# Fitting a nanobody to a polyketide cyclase

A leucine on a helix of our target, a polyketide cyclase, meets side chains from each of the starting nanobody's binding loops, CDR1, CDR2 and CDR3. Around it lie more hydrophobic residues, bordered by target loops and positive charges.

The target sequence: MIEVTRTAKAAPERVWALLSDIEKWPALLPTFNQITRLDGTGPIGIGTKFDVRQPGLPKAVYQITDWEPGKLFTWQSQAPGVVTTASHRVEPTADGTRIVLTLDWTGPLARISTLLLGRKARRYVSSEAEHIAQAAEDGEGTD

The starting nanobody: QVQLVESGGGLVQPGRSLRLSCAASGYDFSLLFMAWYRQAPGKQRELVASISDDGITYYADSVKGRFTISRDNGKNTVYLQMNSLKPEDTAVYYCNVFFWDYWGQGTQVTVSS

Here is the predicted structure of the unmutated complex.
Amino acid sequence: MIEVTRTAKAAPERVWALLSDIEKWPALLPTFNQITRLDGTGPIGIGTKFDVRQPGLPKAVYQITDWEPGKLFTWQSQAPGVVTTASHRVEPTADGTRIVLTLDWTGPLARISTLLLGRKARRYVSSEAEHIAQAAEDGEGTD
Amino acid sequence: QVQLVESGGGLVQPGRSLRLSCAASGYDFSLLFMAWYRQAPGKQRELVASISDDGITYYADSVKGRFTISRDNGKNTVYLQMNSLKPEDTAVYYCNVFFWDYWGQGTQVTVSS
Repeated sequence: MIEVTRTAKAAPERVWALLSDIEKWPALLPTFNQITRLDGTGPIGIGTKFDVRQPGLPKAVYQITDWEPGKLFTWQSQAPGVVTTASHRVEPTADGTRIVLTLDWTGPLARISTLLLGRKARRYVSSEAEHIAQAAEDGEGTD
Repeated sequence: QVQLVESGGGLVQPGRSLRLSCAASGYDFSLLFMAWYRQAPGKQRELVASISDDGITYYADSVKGRFTISRDNGKNTVYLQMNSLKPEDTAVYYCNVFFWDYWGQGTQVTVSS
């Protein structure tokens, strides 16, 4: 299991607004080439699906499995023999916000997936946390 | 959409070698994680070997030291070099894009005296 924590000197609401605006990630995060929602235009919630394209990774469909506005969302991608689970948590702190991103592989091929992907995935998750935090901090003075 | 075409199967005697090839098209091959699976009669399909886009490899215990997976991104092709073949290696061998549900047609390998 990969876990990355990054603090931001920004309000939790601003961090959540950036993190939960998933279709805008390719414009904000260099680890995403394209994200396309697959199931209409209503509010995002449990069951919403996205086609996700990332540099140097296989394309994947992710589905929201937990959606707690202002706090947390989790999504999963199903592949033969392996499930990828990624969580995105926002926690208030005295000086701003703690961002906690996790990624885990489960199933019969989880150990092989960790071997093949683990270093790249850690780099990507770390980059995502950093860019979200920086974008949130960059906007704090201009509300 | 990815298309996978396998070749190189056949009938060989124990102890001999075969090299399987799988040509991929329809996606940027340099981004694909590739795998070989096999399915013997009456058995479940099993992972034999895999290779990441940057060359990290995995081998099932039953083939370590005898089989080698490799890739040539210039030819959009993944290979399985199978040395010291045993009757237990008899199966249909499938090329697969790892993490995706794209499969080749399969190529029969038969190891028999």

That leucine is target Leu116. Numbering runs sequentially along each chain, without an antibody scheme. Every structure and effect on binding here comes from computation, not experiment. Each candidate alters the parent sequence, meaning the best design so far.

## 1. Ser50Arg

Problem: Binder Ser50, in CDR2, grazes target Ile112 and Leu116. Would Ser50Arg be a step backward?

Solution: Yes, predicted binding worsens sharply. The candidate has no reliable placement on the target. A long, charged side chain probably cannot fit where serine sits against the hydrophobic helix.

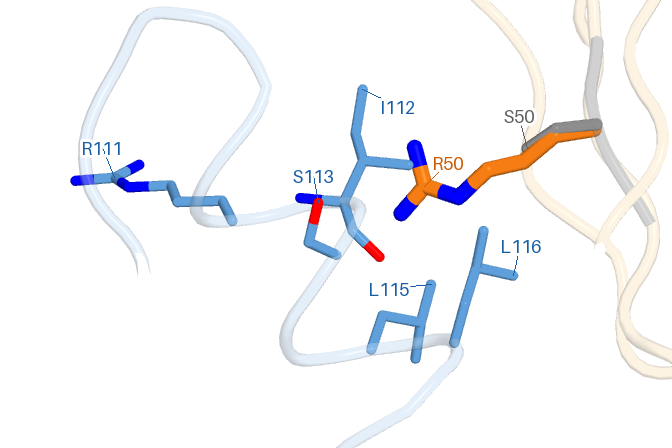
Ser50Arg is laid onto the parent's pose near target Ile112 and Leu116, with the old side chain gray, the new one orange and target residues blue. The close-ups each come from a single predicted structure, whose polar contacts are dashed; only those that persist from model to model count as bonds in the text.

## 2. Thr57Trp

Problem: Binder Thr57, in CDR2, brushes target Leu115. Rank Thr57Trp against the parent sequence: which is expected to bind more strongly?

Solution: Neither; they look equivalent in the prediction, and threonine stays. Tryptophan only skims target Leu115 and Leu116, suggesting that this position has room for bulk but little chance to bury it.

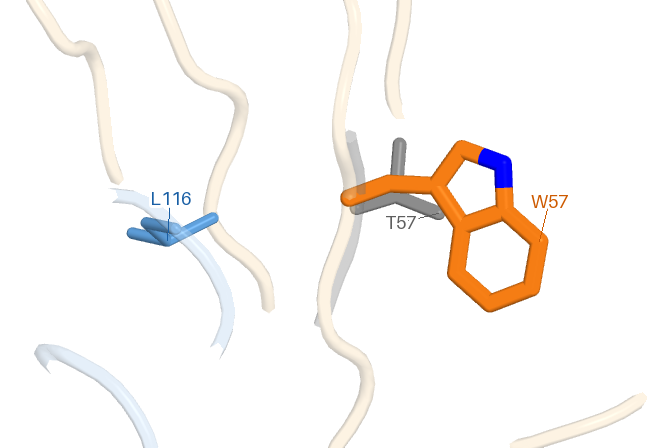
Thr57Trp is shown beside target Leu116.

## 3. Phe98Thr

Problem: Binder Phe98, in CDR3, nestles against target Leu109, Ile112 and Leu116. Is Phe98Thr worth pursuing?

Solution: No, it is predicted to bind worse. Its position on the target is uncertain, so we cannot read new contacts. Small, partly polar threonine probably cannot reproduce the ring's fit among these hydrophobic side chains.

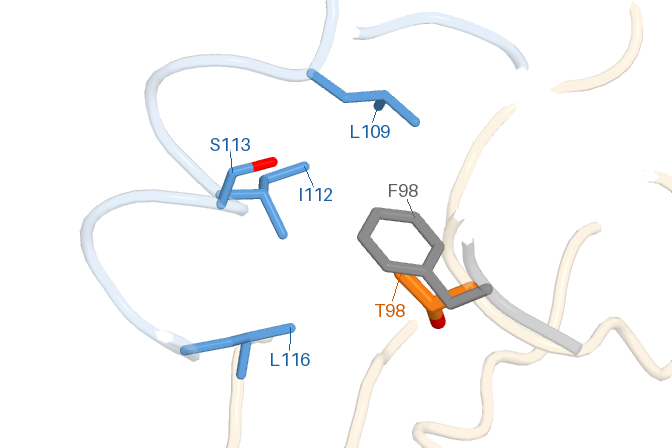
Phe98Thr appears with target Leu109, Ile112 and Leu116.

## 4. Trp100Asp

Problem: Binder Trp100, in CDR3, lies against target Pro58 and Lys59 and hydrogen-bonds to the latter's backbone. We need a binder at least as good as the parent sequence. Does Trp100Asp clear that bar?

Solution: No, its computed binding falls far short, and no trustworthy complex emerges. An acid near a lysine may look attractive, but aspartate likely replaces neither tryptophan's broad surface nor its backbone hydrogen bond.

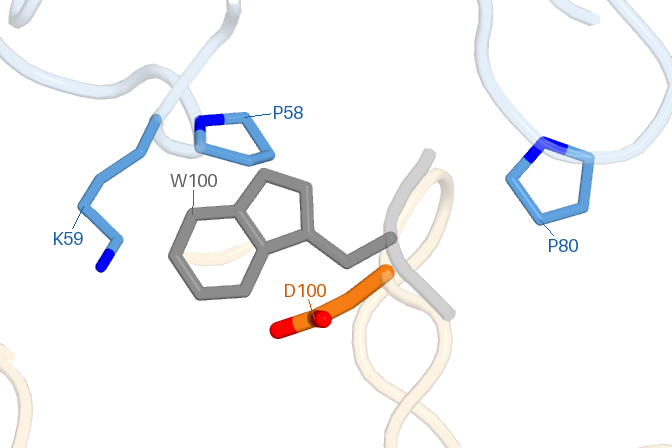
Trp100Asp is drawn with target Pro58, Lys59 and Pro80.

## 5. Phe98Lys

Problem: Return to binder Phe98, the CDR3 ring among target Leu109, Ile112 and Leu116. Would Phe98Lys set us back?

Solution: Yes, modelled binding becomes much weaker, and the binding geometry is unresolved. Lysine lacks the ring's shape, and burying its charge among hydrocarbons would presumably cost favorable interactions with water.

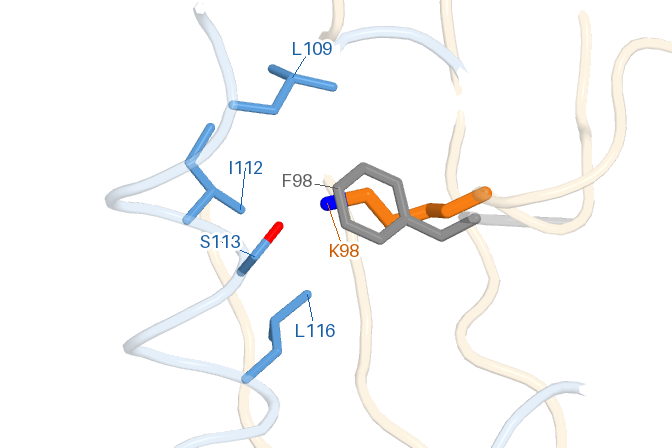
Phe98Lys is overlaid on the parent's pose near target Leu109, Ile112 and Leu116.

## 6. Tyr58Ile

Problem: Binder Tyr58, in CDR2, rests on target Ile112 and Leu115. Which should we expect to bind more strongly, Tyr58Ile or the parent sequence?

Solution: The parent sequence is predicted to be stronger. The candidate cannot be placed with confidence. Hydrophobicity alone seems insufficient here: a flat ring may cover the helix in a way that a shorter, branched side chain cannot.

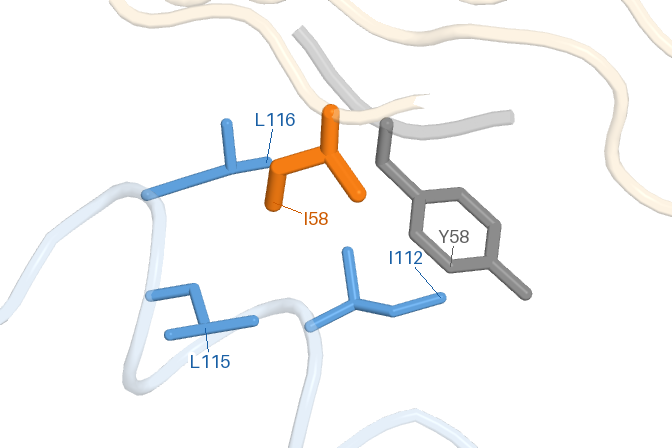
Tyr58Ile is shown with target Ile112, Leu115 and Leu116.

## 7. Phe98Trp

Problem: Binder Phe98 presents its CDR3 ring to target Leu109, Ile112 and Leu116. Is Phe98Trp, which keeps the position aromatic, worth following up?

Solution: No, it is predicted to bind far worse, with no dependable arrangement on the target. The larger ring may simply not fit. Together with threonine and lysine, this suggests a space matched to phenylalanine in both shape and chemistry.

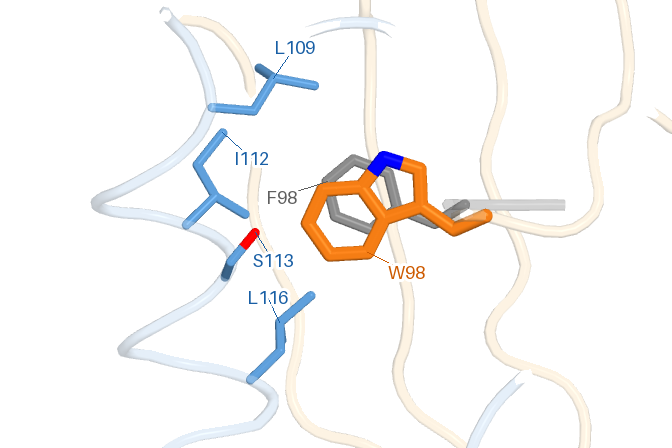
Phe98Trp appears beside target Leu109, Ile112 and Leu116.

## 8. Tyr102Phe

Problem: Binder Tyr102, in CDR3, makes glancing contact with target Lys59. Does Tyr102Phe at least equal the parent sequence?

Solution: Yes, it matches it in computed binding, though without a gain tyrosine stays. Phenylalanine makes no consistent target contact, and the hydroxyl apparently contributes little.

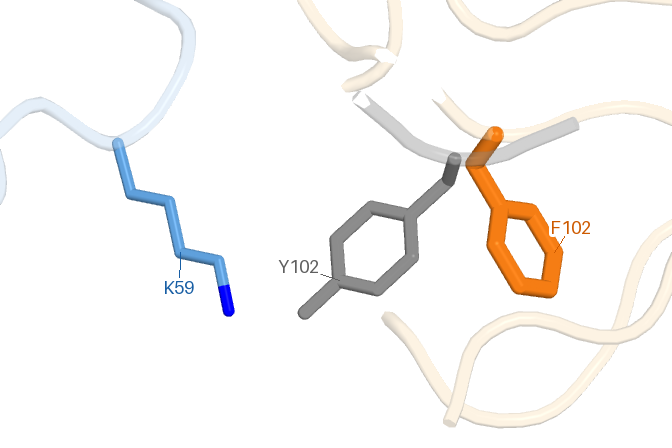
Tyr102Phe is drawn with target Lys59.

## 9. Tyr58Glu

Problem: Consider binder Tyr58 again, in CDR2 against target Ile112 and Leu115. Would Tyr58Glu be a step backward?

Solution: Yes, predicted binding worsens. The complex is too uncertain to assign contacts. A carboxylate is a poor partner for hydrophobic residues, but since isoleucine also loses ground, the missing ring is the likelier common cause.

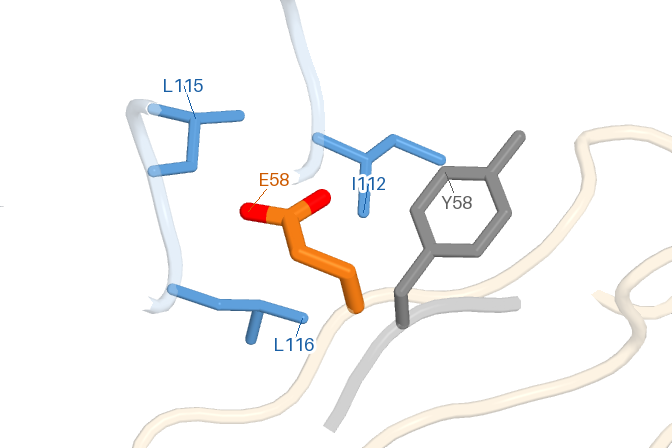
Tyr58Glu is shown near target Ile112, Leu115 and Leu116.

## 10. Ser50Tyr

Problem: Binder Ser50, in CDR2, only just reaches target Ile112 and Leu116. How does Ser50Tyr rank against the parent sequence?

Solution: The parent sequence binds far more strongly in the prediction. The candidate finds no convincing seat on the target. Arginine and tyrosine differ in chemistry but share bulk, so limited space is the probable explanation.

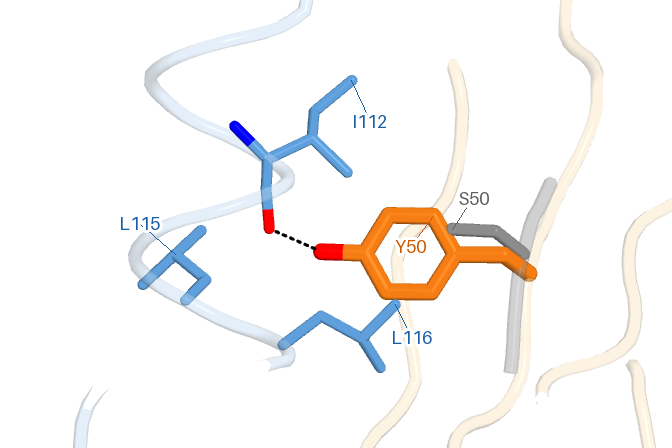
Ser50Tyr appears with target Ile112, Leu115 and Leu116.

## 11. Ser52Pro

Problem: Binder Ser52, in CDR2, lightly touches target Leu116. Is Ser52Pro worth pursuing?

Solution: No, modelled binding is much worse, and no reliable contacts can be read. Serine's faint contact does not explain so large a loss. Proline restricts the backbone and removes both an amide hydrogen and the hydroxyl, which may distort CDR2.

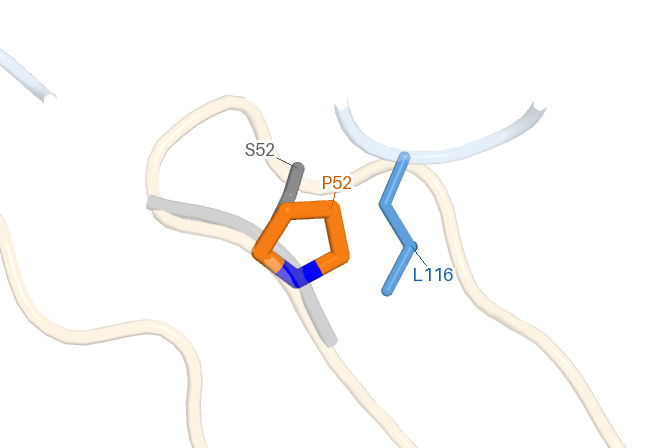
Ser52Pro is laid onto the parent's pose beside target Leu116.

## 12. Asp54Glu

Problem: Binder Asp54, in CDR2, has no lasting contact with the target. We want to match the parent sequence at least. Does Asp54Glu clear that bar?

Solution: Yes, and its predicted binding surpasses it. Glu54 lies against target Lys120 and forms a salt bridge with target Arg123. The extra methylene probably brings the same negative charge within reach of the helix's basic residues. We carry Asp54Glu forward.

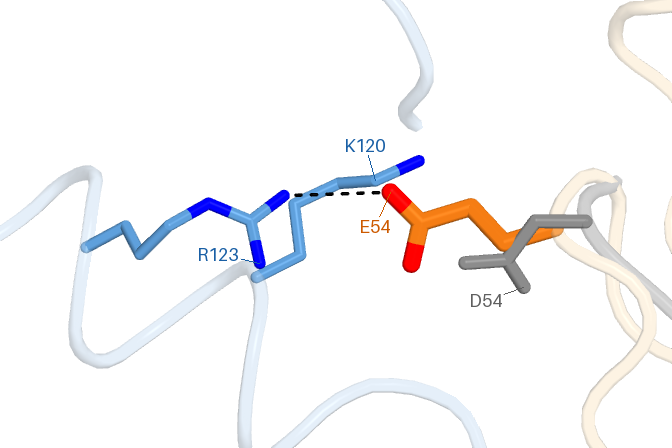
Asp54Glu is drawn with target Lys120 and Arg123.

## 13. Ile56Thr

Problem: Binder Ile56, in CDR2, presses against target Leu115 and Leu116. Would Ile56Thr lose ground against the new parent sequence?

Solution: Yes, computed binding weakens. Threonine keeps the contact with target Leu116 but loses Leu115. Although it branches as isoleucine does, it is smaller and more polar, and likely covers less of this hydrophobic surface.

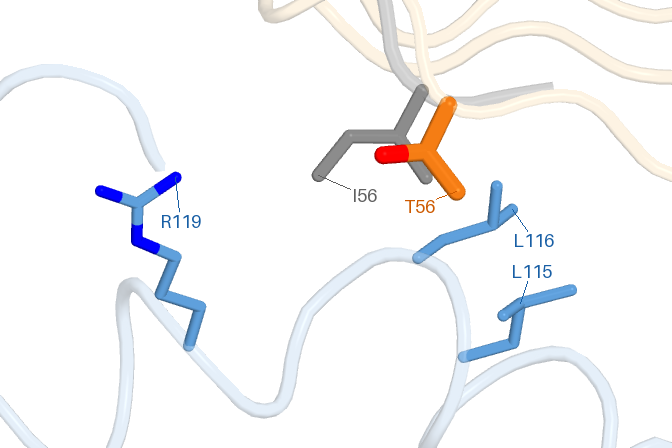
Ile56Thr is shown with target Leu115, Leu116 and Arg119.

## 14. Asp101Tyr

Problem: Binder Asp101, in CDR3, grazes target Pro80. Which is expected to bind more strongly, Asp101Tyr or the parent sequence?

Solution: The prediction favors the parent sequence. Tyrosine does settle against target Ala79 and Pro80, so the contacts do not explain the loss. Perhaps aspartate helps hold CDR3 in shape.

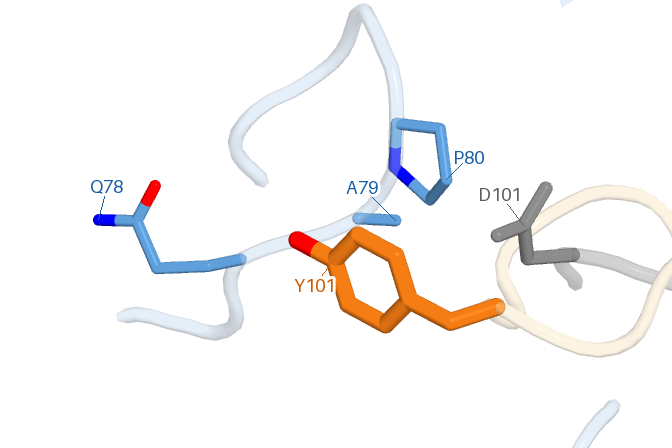
Asp101Tyr appears beside target Gln78, Ala79 and Pro80.

## 15. Phe33Tyr

Problem: Binder Phe33, in CDR1, touches Pro58 in a target loop and Leu116 and Leu117 on the target helix. Is Phe33Tyr worth taking further?

Solution: Yes, it is predicted to bind better. Tyr33 keeps those contacts and adds hydrogen bonds to target Lys120 and the backbone of target Gly56. The gain plausibly comes from a hydroxyl that finds polar partners without disturbing the ring's fit. Phe33Tyr joins Asp54Glu in the parent sequence.

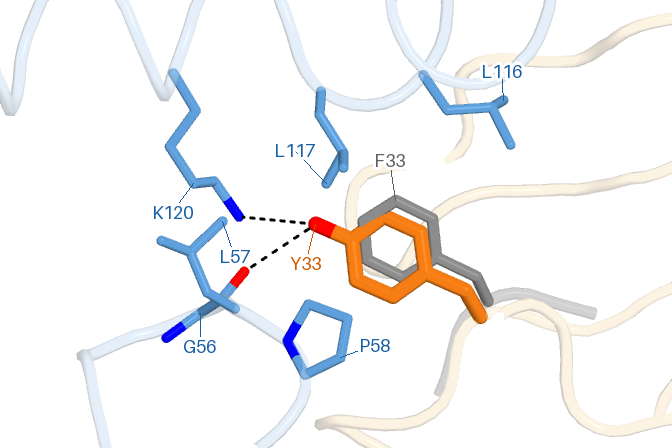
Phe33Tyr is drawn among target Gly56, Pro58, Leu116, Leu117 and Lys120.

## 16. Leu31Glu

Problem: Binder Leu31, in CDR1, brushes target Gly56. Is Leu31Glu at least as good as the parent sequence?

Solution: Yes, and its modelled binding is stronger. Glu31 hydrogen-bonds to the backbone of target Gly56. Glycine leaves its backbone accessible, which probably suits a polar partner better than leucine. We keep this change too.

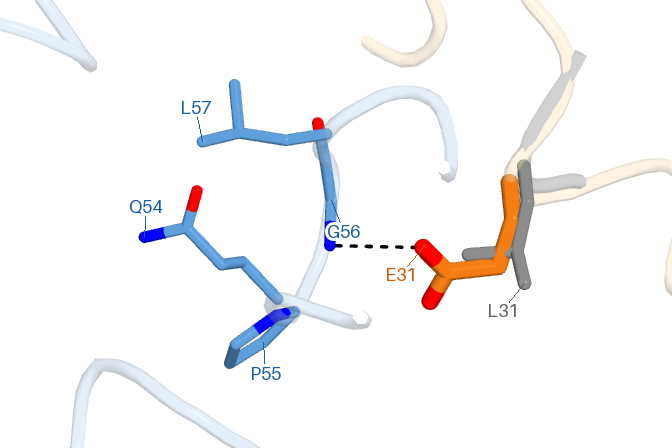
Leu31Glu is shown with target Gln54, Pro55, Gly56 and Leu57.

## 17. Asp101Ile

Problem: Binder Asp101, in CDR3, has only marginal contact with target Pro80. Would Asp101Ile be a step backward?

Solution: Yes, predicted binding drops steeply, and the candidate's placement is unclear. Losing so faint a contact hardly accounts for this. As with tyrosine, the change may remove aspartate's support for the shape of CDR3, so aspartate stays.

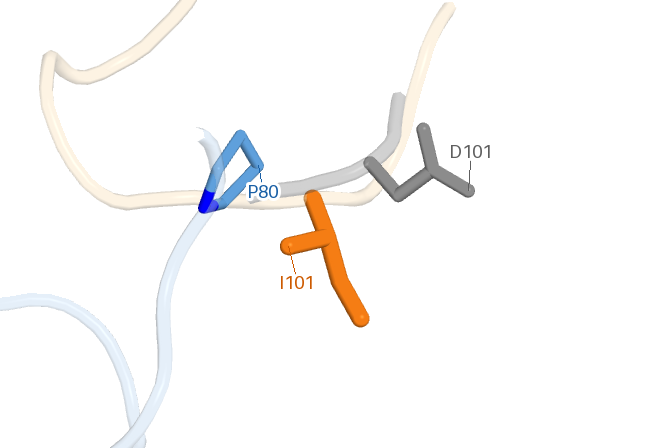
Asp101Ile appears next to target Pro80.

## What does this target want from a binder?

The best design carries Leu31Glu, Phe33Tyr and Asp54Glu: QVQLVESGGGLVQPGRSLRLSCAASGYDFSELYMAWYRQAPGKQRELVASISDEGITYYADSVKGRFTISRDNGKNTVYLQMNSLKPEDTAVYYCNVFFWDYWGQGTQVTVSS

It is predicted to bind far better than the starting nanobody, and its interface is modelled with confidence.

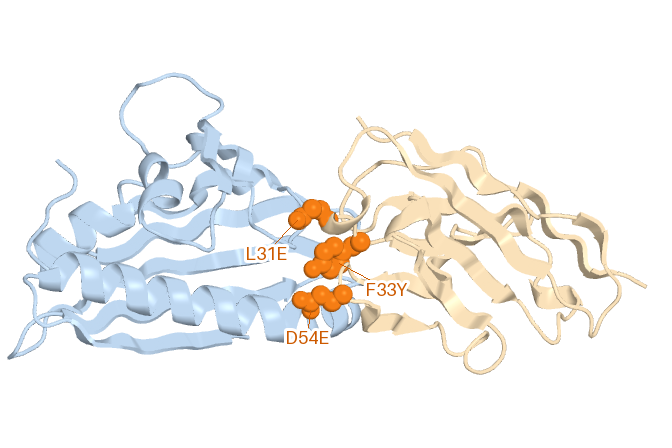
The final complex is shown with the target pale blue, the binder pale orange and the side chains that differ from the start as orange spheres.

The predictions favor a closely fitted hydrophobic center. Binder Ile56, Tyr58 and Phe98 together cover target Leu109, Ile112, Leu115 and Leu116. Position 56 prefers isoleucine's nonpolar reach, position 58 its aromatic ring, and position 98 phenylalanine over every alternative tried. Binder Trp100 supplies a broad ring and a hydrogen bond at the target's Pro58–Lys59 loop. Binder Leu47 also meets target Ile112, and binder Phe99 meets target Pro58, Val82, Ser113 and Leu117, though no candidate tests either.

Around that center, the predictions favor polar groups that can reach a partner. Binder Glu31 and Tyr33 hydrogen-bond to the backbone of target Gly56, while binder Tyr33, Asp53 and Glu54 converge on target Lys120. In the final model, the Glu54 salt bridge goes to that lysine instead of target Arg123, so reaching the basic patch may matter more than the exact pairing.

The predictions disfavor bulk at binder position 50, proline at 52, hydrophobic replacements for Asp101, and charges in place of the central aromatic rings. They favor keeping the hydrophobic fit intact and adding hydrogen bonds and salt bridges at its rim.